# Mutating a minibinder against a cyclic nucleotide-binding domain protein

The target is a cyclic nucleotide-binding domain-containing protein from Actinomycetota.

Target sequence: MATSSKTAAPRPTPAKKPGVRSLAKVPLFRGLSQTHLRSVAALAEEIRYSPGRMIVRTGTPGVAFYVIVEGNAKVLRGRIASAKGTWELGPGDFFGEMALLDGGPRTASVVAETPLTTIRIERASFRQMLRSEPDIALKLLETMAVRMRGLIGQPPL

Starting minibinder: GEEEEEEEEEEELKEEIEELVKKFSEFMKDLEKYREMLSEAKEEGASGEEKKEIEKNRKDLKKDLEEFEKELEELIKKARR

The two are predicted to dock like this:
Amino acid sequence: MATSSKTAAPRPTPAKKPGVRSLAKVPLFRGLSQTHLRSVAALAEEIRYSPGRMIVRTGTPGVAFYVIVEGNAKVLRGRIASAKGTWELGPGDFFGEMALLDGGPRTASVVAETPLTTIRIERASFRQMLRSEPDIALKLLETMAVRMRGLIGQPPL
Amino acid sequence: GEEEEEEEEEEELKEEIEELVKKFSEFMKDLEKYREMLSEAKEEGASGEEKKEIEKNRKDLKKDLEEFEKELEELIKKARR
Repeated sequence: MATSSKTAAPRPTPAKKPGVRSLAKVPLFRGLSQTHLRSVAALAEEIRYSPGRMIVRTGTPGVAFYVIVEGNAKVLRGRIASAKGTWELGPGDFFGEMALLDGGPRTASVVAETPLTTIRIERASFRQMLRSEPDIALKLLETMAVRMRGLIGQPPL
Repeated sequence: GEEEEEEEEEEELKEEIEELVKKFSEFMKDLEKYREMLSEAKEEGASGEEKKEIEKNRKDLKKDLEEFEKELEELIKKARR
């Protein structure tokens, strides 16, 4: 039996396949057909985190895309001690969208504030889905663009 | 034939979507830089020059997103025919 290098103390939260009904509640996937929702479910894992758990850490590779189903999380800028520049994320929000890129280092950390349930899709699976499923790709891009418009519209300092 | 044209049109659509995904990925990089600049400015304060740069970045992002959304809308119409 060959074992690979040990990973850092990971999140021992059981992963499971999300139900189509659960996915349909997520704004990003709203409006997808039942067939498309099943395609997403086949690539996704539902993962729960205890409060205080780090989901992504600054400087680590972007390996997955996440959507929050339930609970809240905070986005922390690189240095945790200077957390005044944080954002709150809630149900329907997503993070790790850098999975659309080459998986470069994370620029921020994301920490569970409450018991948190996410839908996680690995980078390769996410990219494959966008390339092979035109209807899904267009819907997700449309939804992401709407959310990004809100972020840009905020006034500067 | 008709099958060859349909395959060619489907492949063209996938290529256009892939191009749009690349543009969105580049947009996301710029947005992340903007969010970082904004967060640092809120946490540590910003000079007049830094505030101007932040506002320029926001305006550029807004224009890029508008162009992206227009292209996306056209592609959605094409795909639904």

All structures here are predictions, and each effect on binding is assessed from the modelled interface rather than measured.

1. The first mutant is E18L/K29R/K42E. In the binder's first helix, Glu18 forms a salt bridge with target Arg131, Lys29 rests on target Leu101, and Lys42 grazes target Leu157. Computed binding goes down, so the starting design remains the current lead. Leu18 packs on Arg131, Arg29 pairs with target Asp102, and Glu42 brushes target Lys84. The new salt bridge may not offset the losses, which include binder Ser25's hydrogen bond to the target backbone.

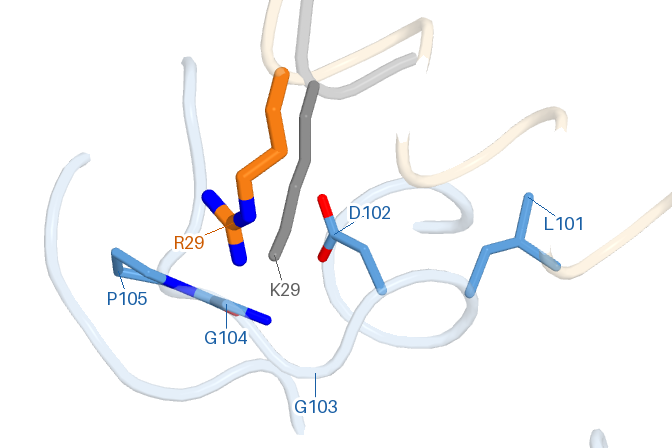
K29R near target Leu101, Asp102 and Pro105, with the old side chain gray, the new one orange and target residues blue. Throughout, dashed lines are the polar contacts of just the one model drawn; the discussion ignores those that don't recur across predictions.

2. L13E/E32D/E36Q also alters the first helix. Leu13 packs on target Pro134, Glu32 hydrogen-bonds to target Thr107, and Glu36 lightly touches that threonine and target Arg77. The mutant is expected to reduce affinity. Glu13 and Gln36 find no steady partners, while the shorter Asp32 trades Thr107 for a salt bridge with Arg77. Giving up both a nonpolar contact and a hydrogen bond is a plausible cost.

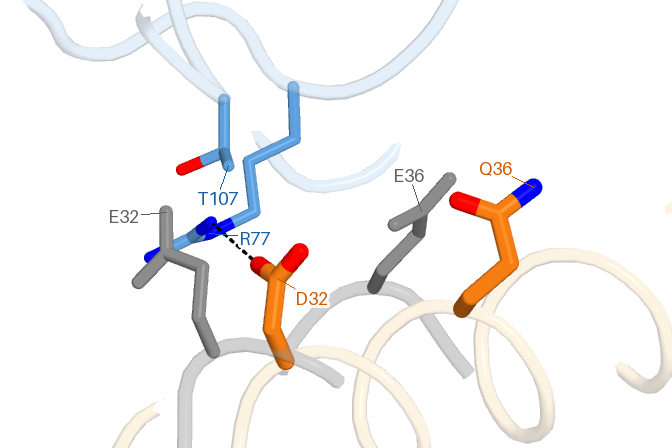
E32D and E36Q beside target Arg77 and Thr107.

3. L61W/F68T changes the second helix, where Leu61 packs on target Ile152 and Phe68 covers target Leu141 and Ala145. Computed binding falls. Despite its size, Trp61 only skims Ile152, and Thr68 has no steady contact. A small polar side chain probably cannot cover this nonpolar helical surface as phenylalanine does.

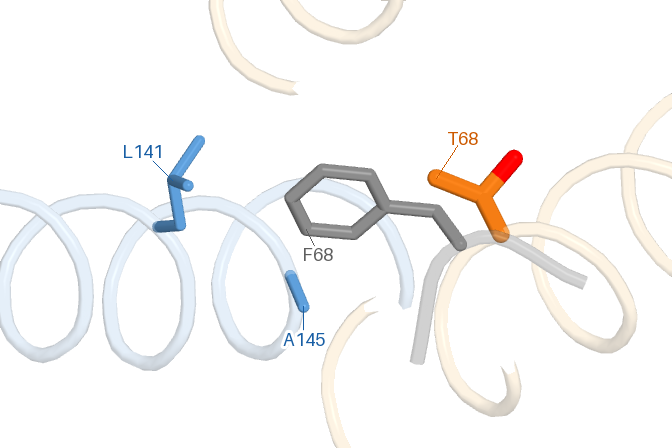
F68T opposite target Leu141 and Ala145.

4. E69W/L72V/A79I lies farther along that helix. Glu69 pairs with target Arg149, Leu72 sits against target Leu138, Leu141 and Glu142, and Ala79 grazes Leu138. A large loss of affinity is predicted. No reliable pose emerges, so the new contacts are unknown, though removing a charge pair and shortening a packed leucine could both contribute.

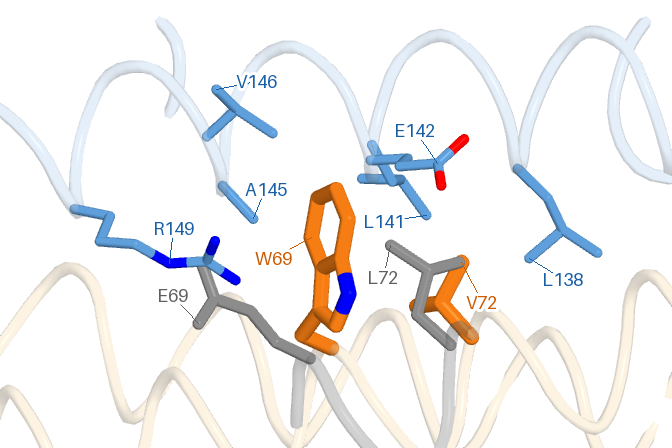
E69W and L72V with target Leu138, Leu141, Glu142 and Arg149.

5. K14W/L65W puts a tryptophan in each helix. Lys14 lies on target Pro134, and Leu65 fits against target Ala145, Arg149 and Ile152. Computed binding drops sharply, and the binder cannot be placed with confidence. The site at binder position 65 may be too tight for an indole ring, but the two mutations cannot be separated.

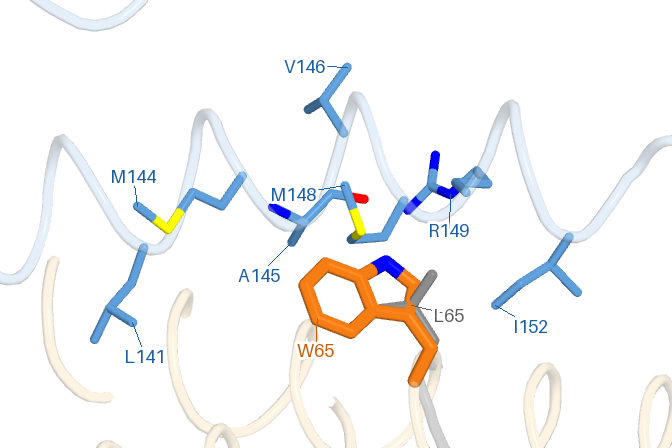
L65W, laid onto the earlier design's pose, among target Ala145, Met148, Arg149 and Ile152.

6. L61I/L65R replaces two binder leucines that share target Ile152. It is expected to reduce affinity greatly, again with no dependable pose. Arg65 would bring a positive charge into a largely nonpolar site beside target Arg149, which seems unfavorable, though Ile61 may share the responsibility.

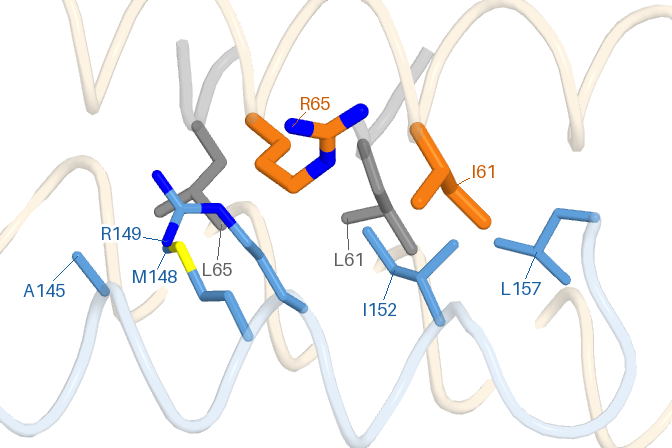
L65R and L61I near target Ala145, Arg149 and Ile152.

7. I17Q/E18D/E69N involves Ile17, which packs on target Pro134 and Leu138, and the glutamates paired with target Arg131 and Arg149. Computed binding goes far down, and the pose is uncertain. Making a nonpolar contact polar, shortening one acid and neutralizing the other may weaken both binder helices' hold at once.

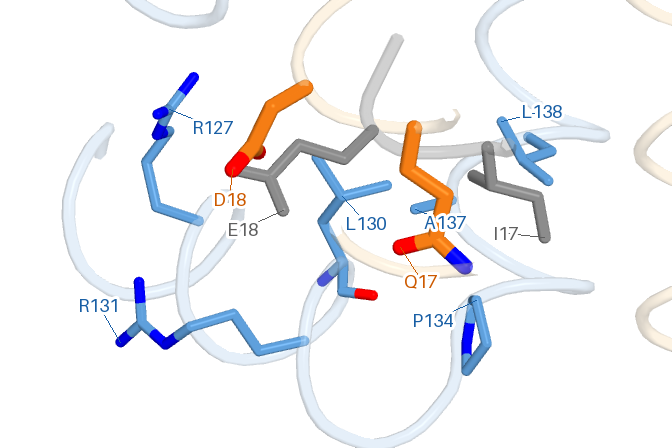
I17Q and E18D with target Arg131, Pro134 and Leu138.

8. In S39V/R58V/L61K, Ser39 has no steady partner, whereas Arg58 and Leu61 both lean on target Ile152. The predicted result is much weaker binding. The pose shifts and Val39 meets target Ile80, but Val58 and Lys61 hardly reach Ile152. Poorer coverage of that isoleucine is a likely factor.

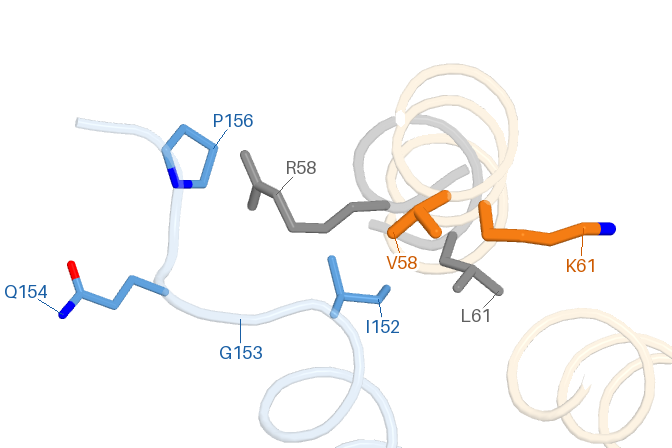
R58V and L61K around target Ile152 and Pro156.

9. E18R/R58F reverses the charge facing target Arg131 and replaces the arginine on target Ile152. Computed binding is essentially unchanged, and the current lead stands. Arg18 loses the salt bridge, while Phe58 keeps Ile152 and spreads over target Gln154, Pro155 and Pro156. The added packing may balance the lost charge pair.

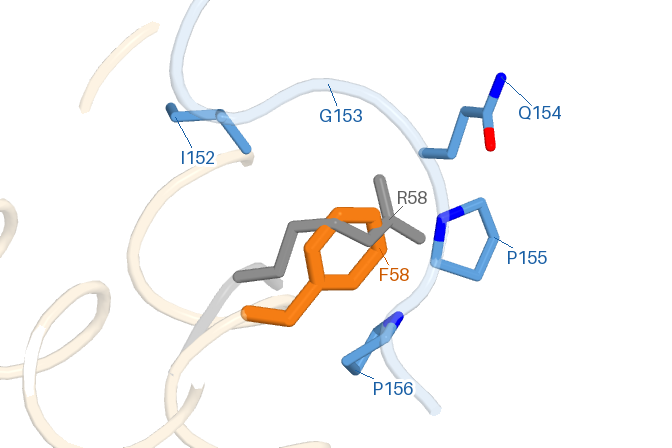
R58F alongside target Ile152, Gln154, Pro155 and Pro156.

10. K62H/A79M changes two second-helix residues that only graze target Ile152 and Leu138, respectively. The pair is expected to reduce affinity. Yet His62 now packs on Ile152, and Met79 reaches target Pro134, Asp135 and Leu138. Binder Lys14, Phe24 and Ser25 each lose a contact, but the cause of the decline is unclear.

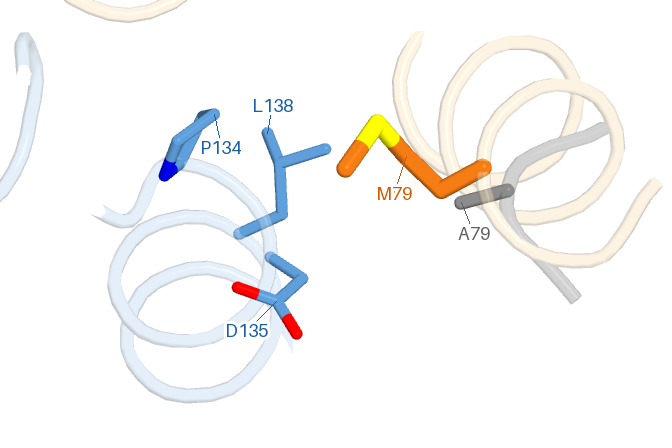
A79M beside target Pro134, Asp135 and Leu138.

11. A46D/L61I combines a mutation in the binder's loop, which has no steady target contact there, with an isomer of the leucine on target Ile152. Computed binding goes down steeply. Ile61 still packs on Ile152 and Asp46 stays unengaged, so these contacts do not explain the result. The branched isoleucine or the loop charge might disturb the binder's own structure.

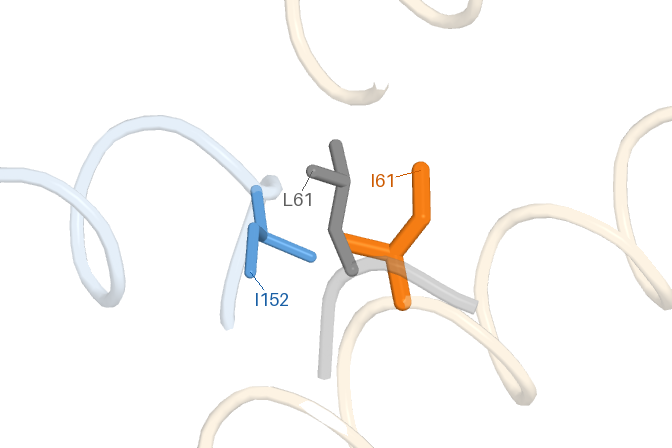
L61I against target Ile152.

12. K14Y/A41Y introduces two tyrosines into the first helix. Lys14 rests on target Pro134, and Ala41 lacks a steady partner. A substantial reduction in affinity is expected. Tyr14 lies on target Leu130 and Arg131 instead, while Tyr41 adds no contact. Leaving Pro134 may matter, although binder Glu18 and Ser25 gain polar contacts and the size of the loss is hard to explain.

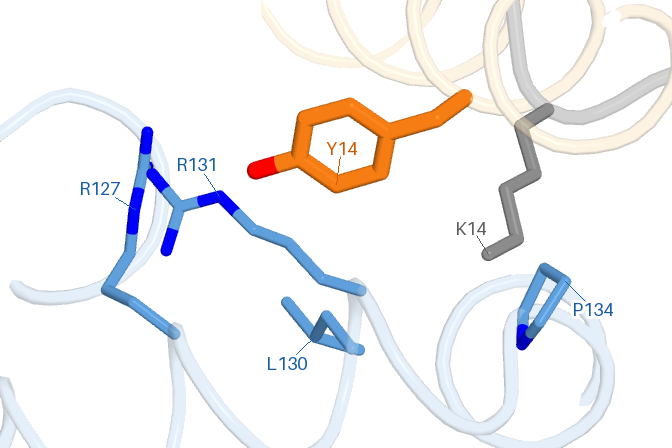
K14Y with target Leu130, Arg131 and Pro134.

13. S39T/R58I/L72K alters the unengaged Ser39, the arginine on target Ile152, and the leucine on target Leu138, Leu141 and Glu142. Computed binding plunges, leaving no trustworthy pose. Lys72 could in principle pair with Glu142, but placing its charge against two leucines is probably costly.

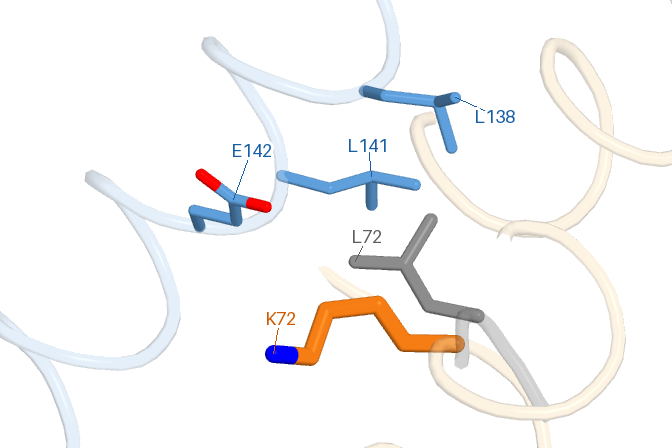
L72K facing target Leu138, Leu141 and Glu142.

14. M28A/L65F/E69W spans both helices. Met28 packs on target Glu97 and Met148, while Leu65 and Glu69 both meet target Arg149. This combination is expected to reduce affinity severely, and its placement is unreliable. Alanine may leave a gap on one side while two rings crowd the target helix on the other.

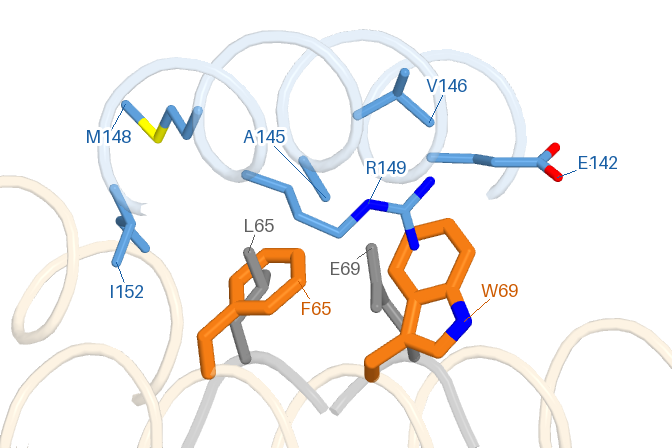
L65F and E69W near target Ala145, Arg149 and Ile152.

15. E36F/E40V replaces two first-helix acids. Glu36 only brushes target Arg77 and Thr107, and Glu40 has no steady contact. Computed binding goes up greatly, and this mutant becomes the current lead. Phe36 packs on target Leu76, Arg77, Trp87 and Ala108, whereas Val40 just touches target Gly85. The ring probably fills an underused patch, though its effect is not isolated. Binder Ser25's hydrogen bond to the target backbone disappears here too, so it seems dispensable.

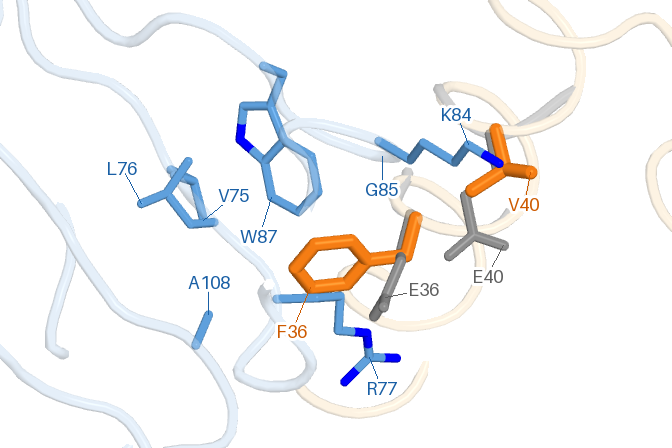
E36F and E40V near target Leu76, Arg77, Gly85, Trp87 and Ala108, with the old binder laid onto the new pose.

16. R35M/E44V/K51M is built on that design. Arg35 packs on target Trp87 and Leu151, Glu44 pairs with target Lys84, and Lys51 grazes target Leu157. Computed binding holds about level, and the mutations are not kept. Met35 retains only Trp87 and Val44 loses the salt bridge, but Met51 packs on target Pro156 and Leu157. The gains and losses may cancel.

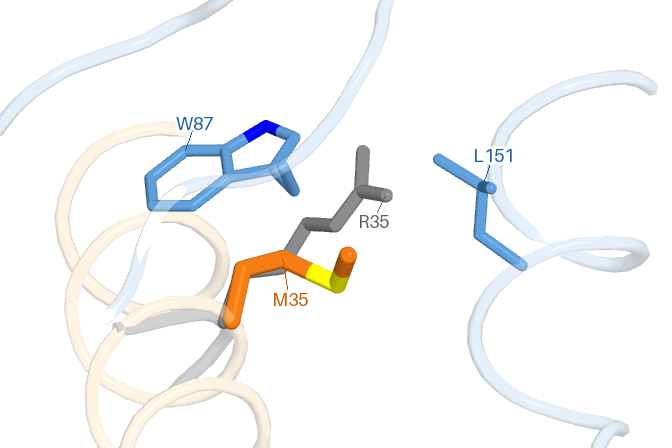
R35M beside target Trp87 and Leu151.

17. F36M/L38K/V40I changes the ring on the target's Trp87 patch, the leucine on target Pro156, and the valine near target Gly85. Predicted affinity is much lower. Met36 holds only target Arg77, Lys38 stays on Pro156, and Ile40 has no steady partner. A flexible methionine appears to cover the patch less well than a flat ring.

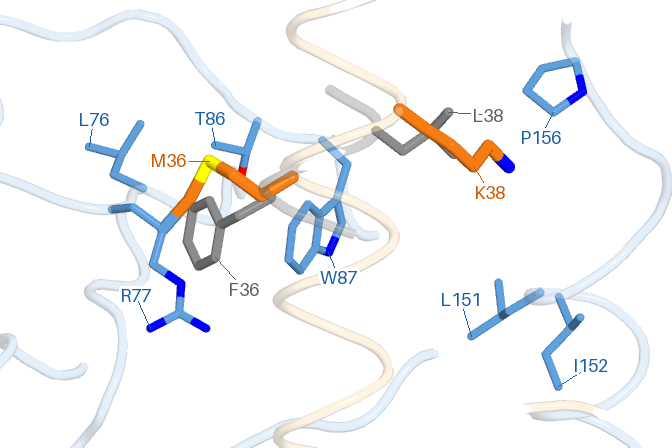
F36M and L38K with target Leu76, Arg77, Trp87 and Pro156.

18. F36M/E55H/L72I again replaces Phe36, together with Glu55, which skims target Pro155 and Pro156, and Leu72, on target Leu138, Leu141 and Glu142. Computed binding goes down heavily. His55 packs on Pro156, but Ile72 lets go of Leu138. Met36 reaches target Arg77, Gly85 and Trp87 yet misses Leu76 and Ala108. Two large losses sharing F36M strengthen the case for the ring without proving it.

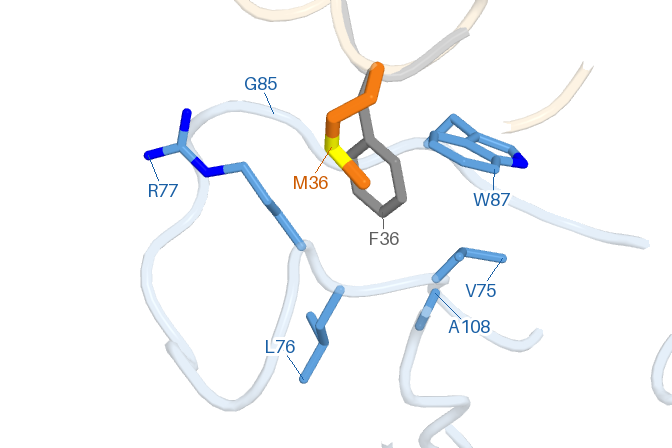
F36M among target Leu76, Arg77, Gly85, Trp87 and Ala108.

19. E18M/F24M/S25G lies in the first helix. Glu18 pairs with target Arg131, Phe24 packs on target Phe94, Leu141, Met144 and Met148, and Ser25 touches target Leu101. The mutant is expected to enhance affinity and becomes the current lead. Met18 packs on target Leu130 and Arg131. Met24 exchanges Phe94 for target Leu100 and Ala145, while Gly25 makes only light contact. A flexible chain beside a tiny neighbor may settle better here, but no single mutation can be credited.

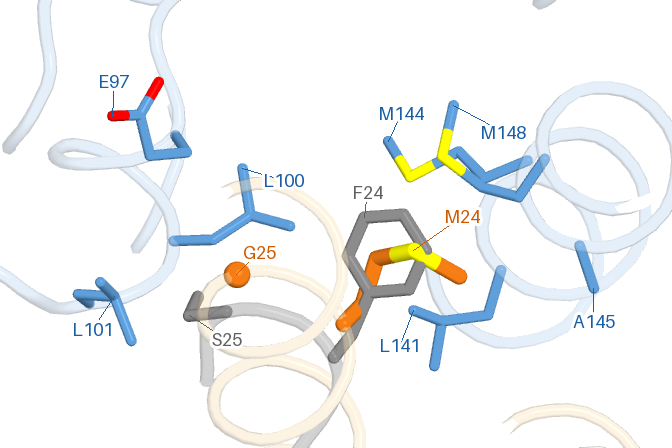
F24M and S25G near target Leu100, Leu101, Leu141, Met144, Ala145 and Met148.

The best design overall carries E18M/F24M/S25G/E36F/E40V. Its interface is confidently modelled, and its computed binding is far above that of the start.

Final sequence: GEEEEEEEEEEELKEEIMELVKKMGEFMKDLEKYRFMLSVAKEEGASGEEKKEIEKNRKDLKKDLEEFEKELEELIKKARR

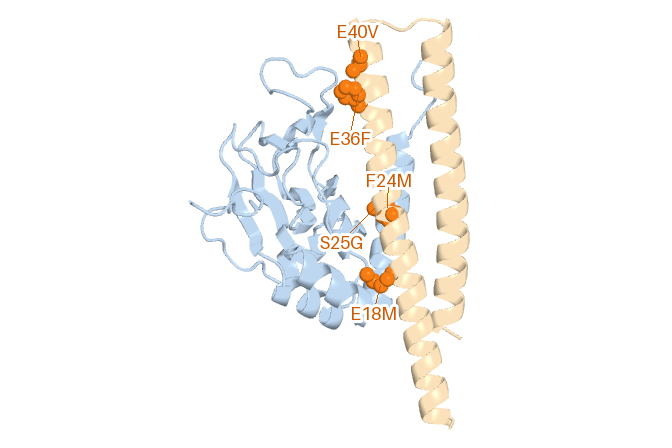
The final complex, with the target pale blue, the binder pale orange and the mutated side chains as orange spheres.

For this target, the predictions favor nonpolar coverage of the helical surface from its Pro134 to its Ile152. Binder Ile17, Val21, Met24 and Phe27 supply this from one helix, and Leu61, Leu65, Phe68 and Leu72 from the other. They also favor extending the interface to target Arg77 and Trp87 with an aromatic ring at binder position 36, introduced together with Val40. Methionines at binder positions 18 and 24 are favored in combination with Gly25.

Among charge pairs, binder Glu69 with target Arg149 seems worth keeping, whereas those made by binder Glu18 and Glu44 appear exchangeable for added packing. The predictions argue against charge at binder positions 61, 65 and 72, rings at 14 and 65, a small polar residue at 68, and methionine at 36. Even isoleucine at 61 or 72 is suspect. Because every mutant combines mutations, these preferences remain inferences.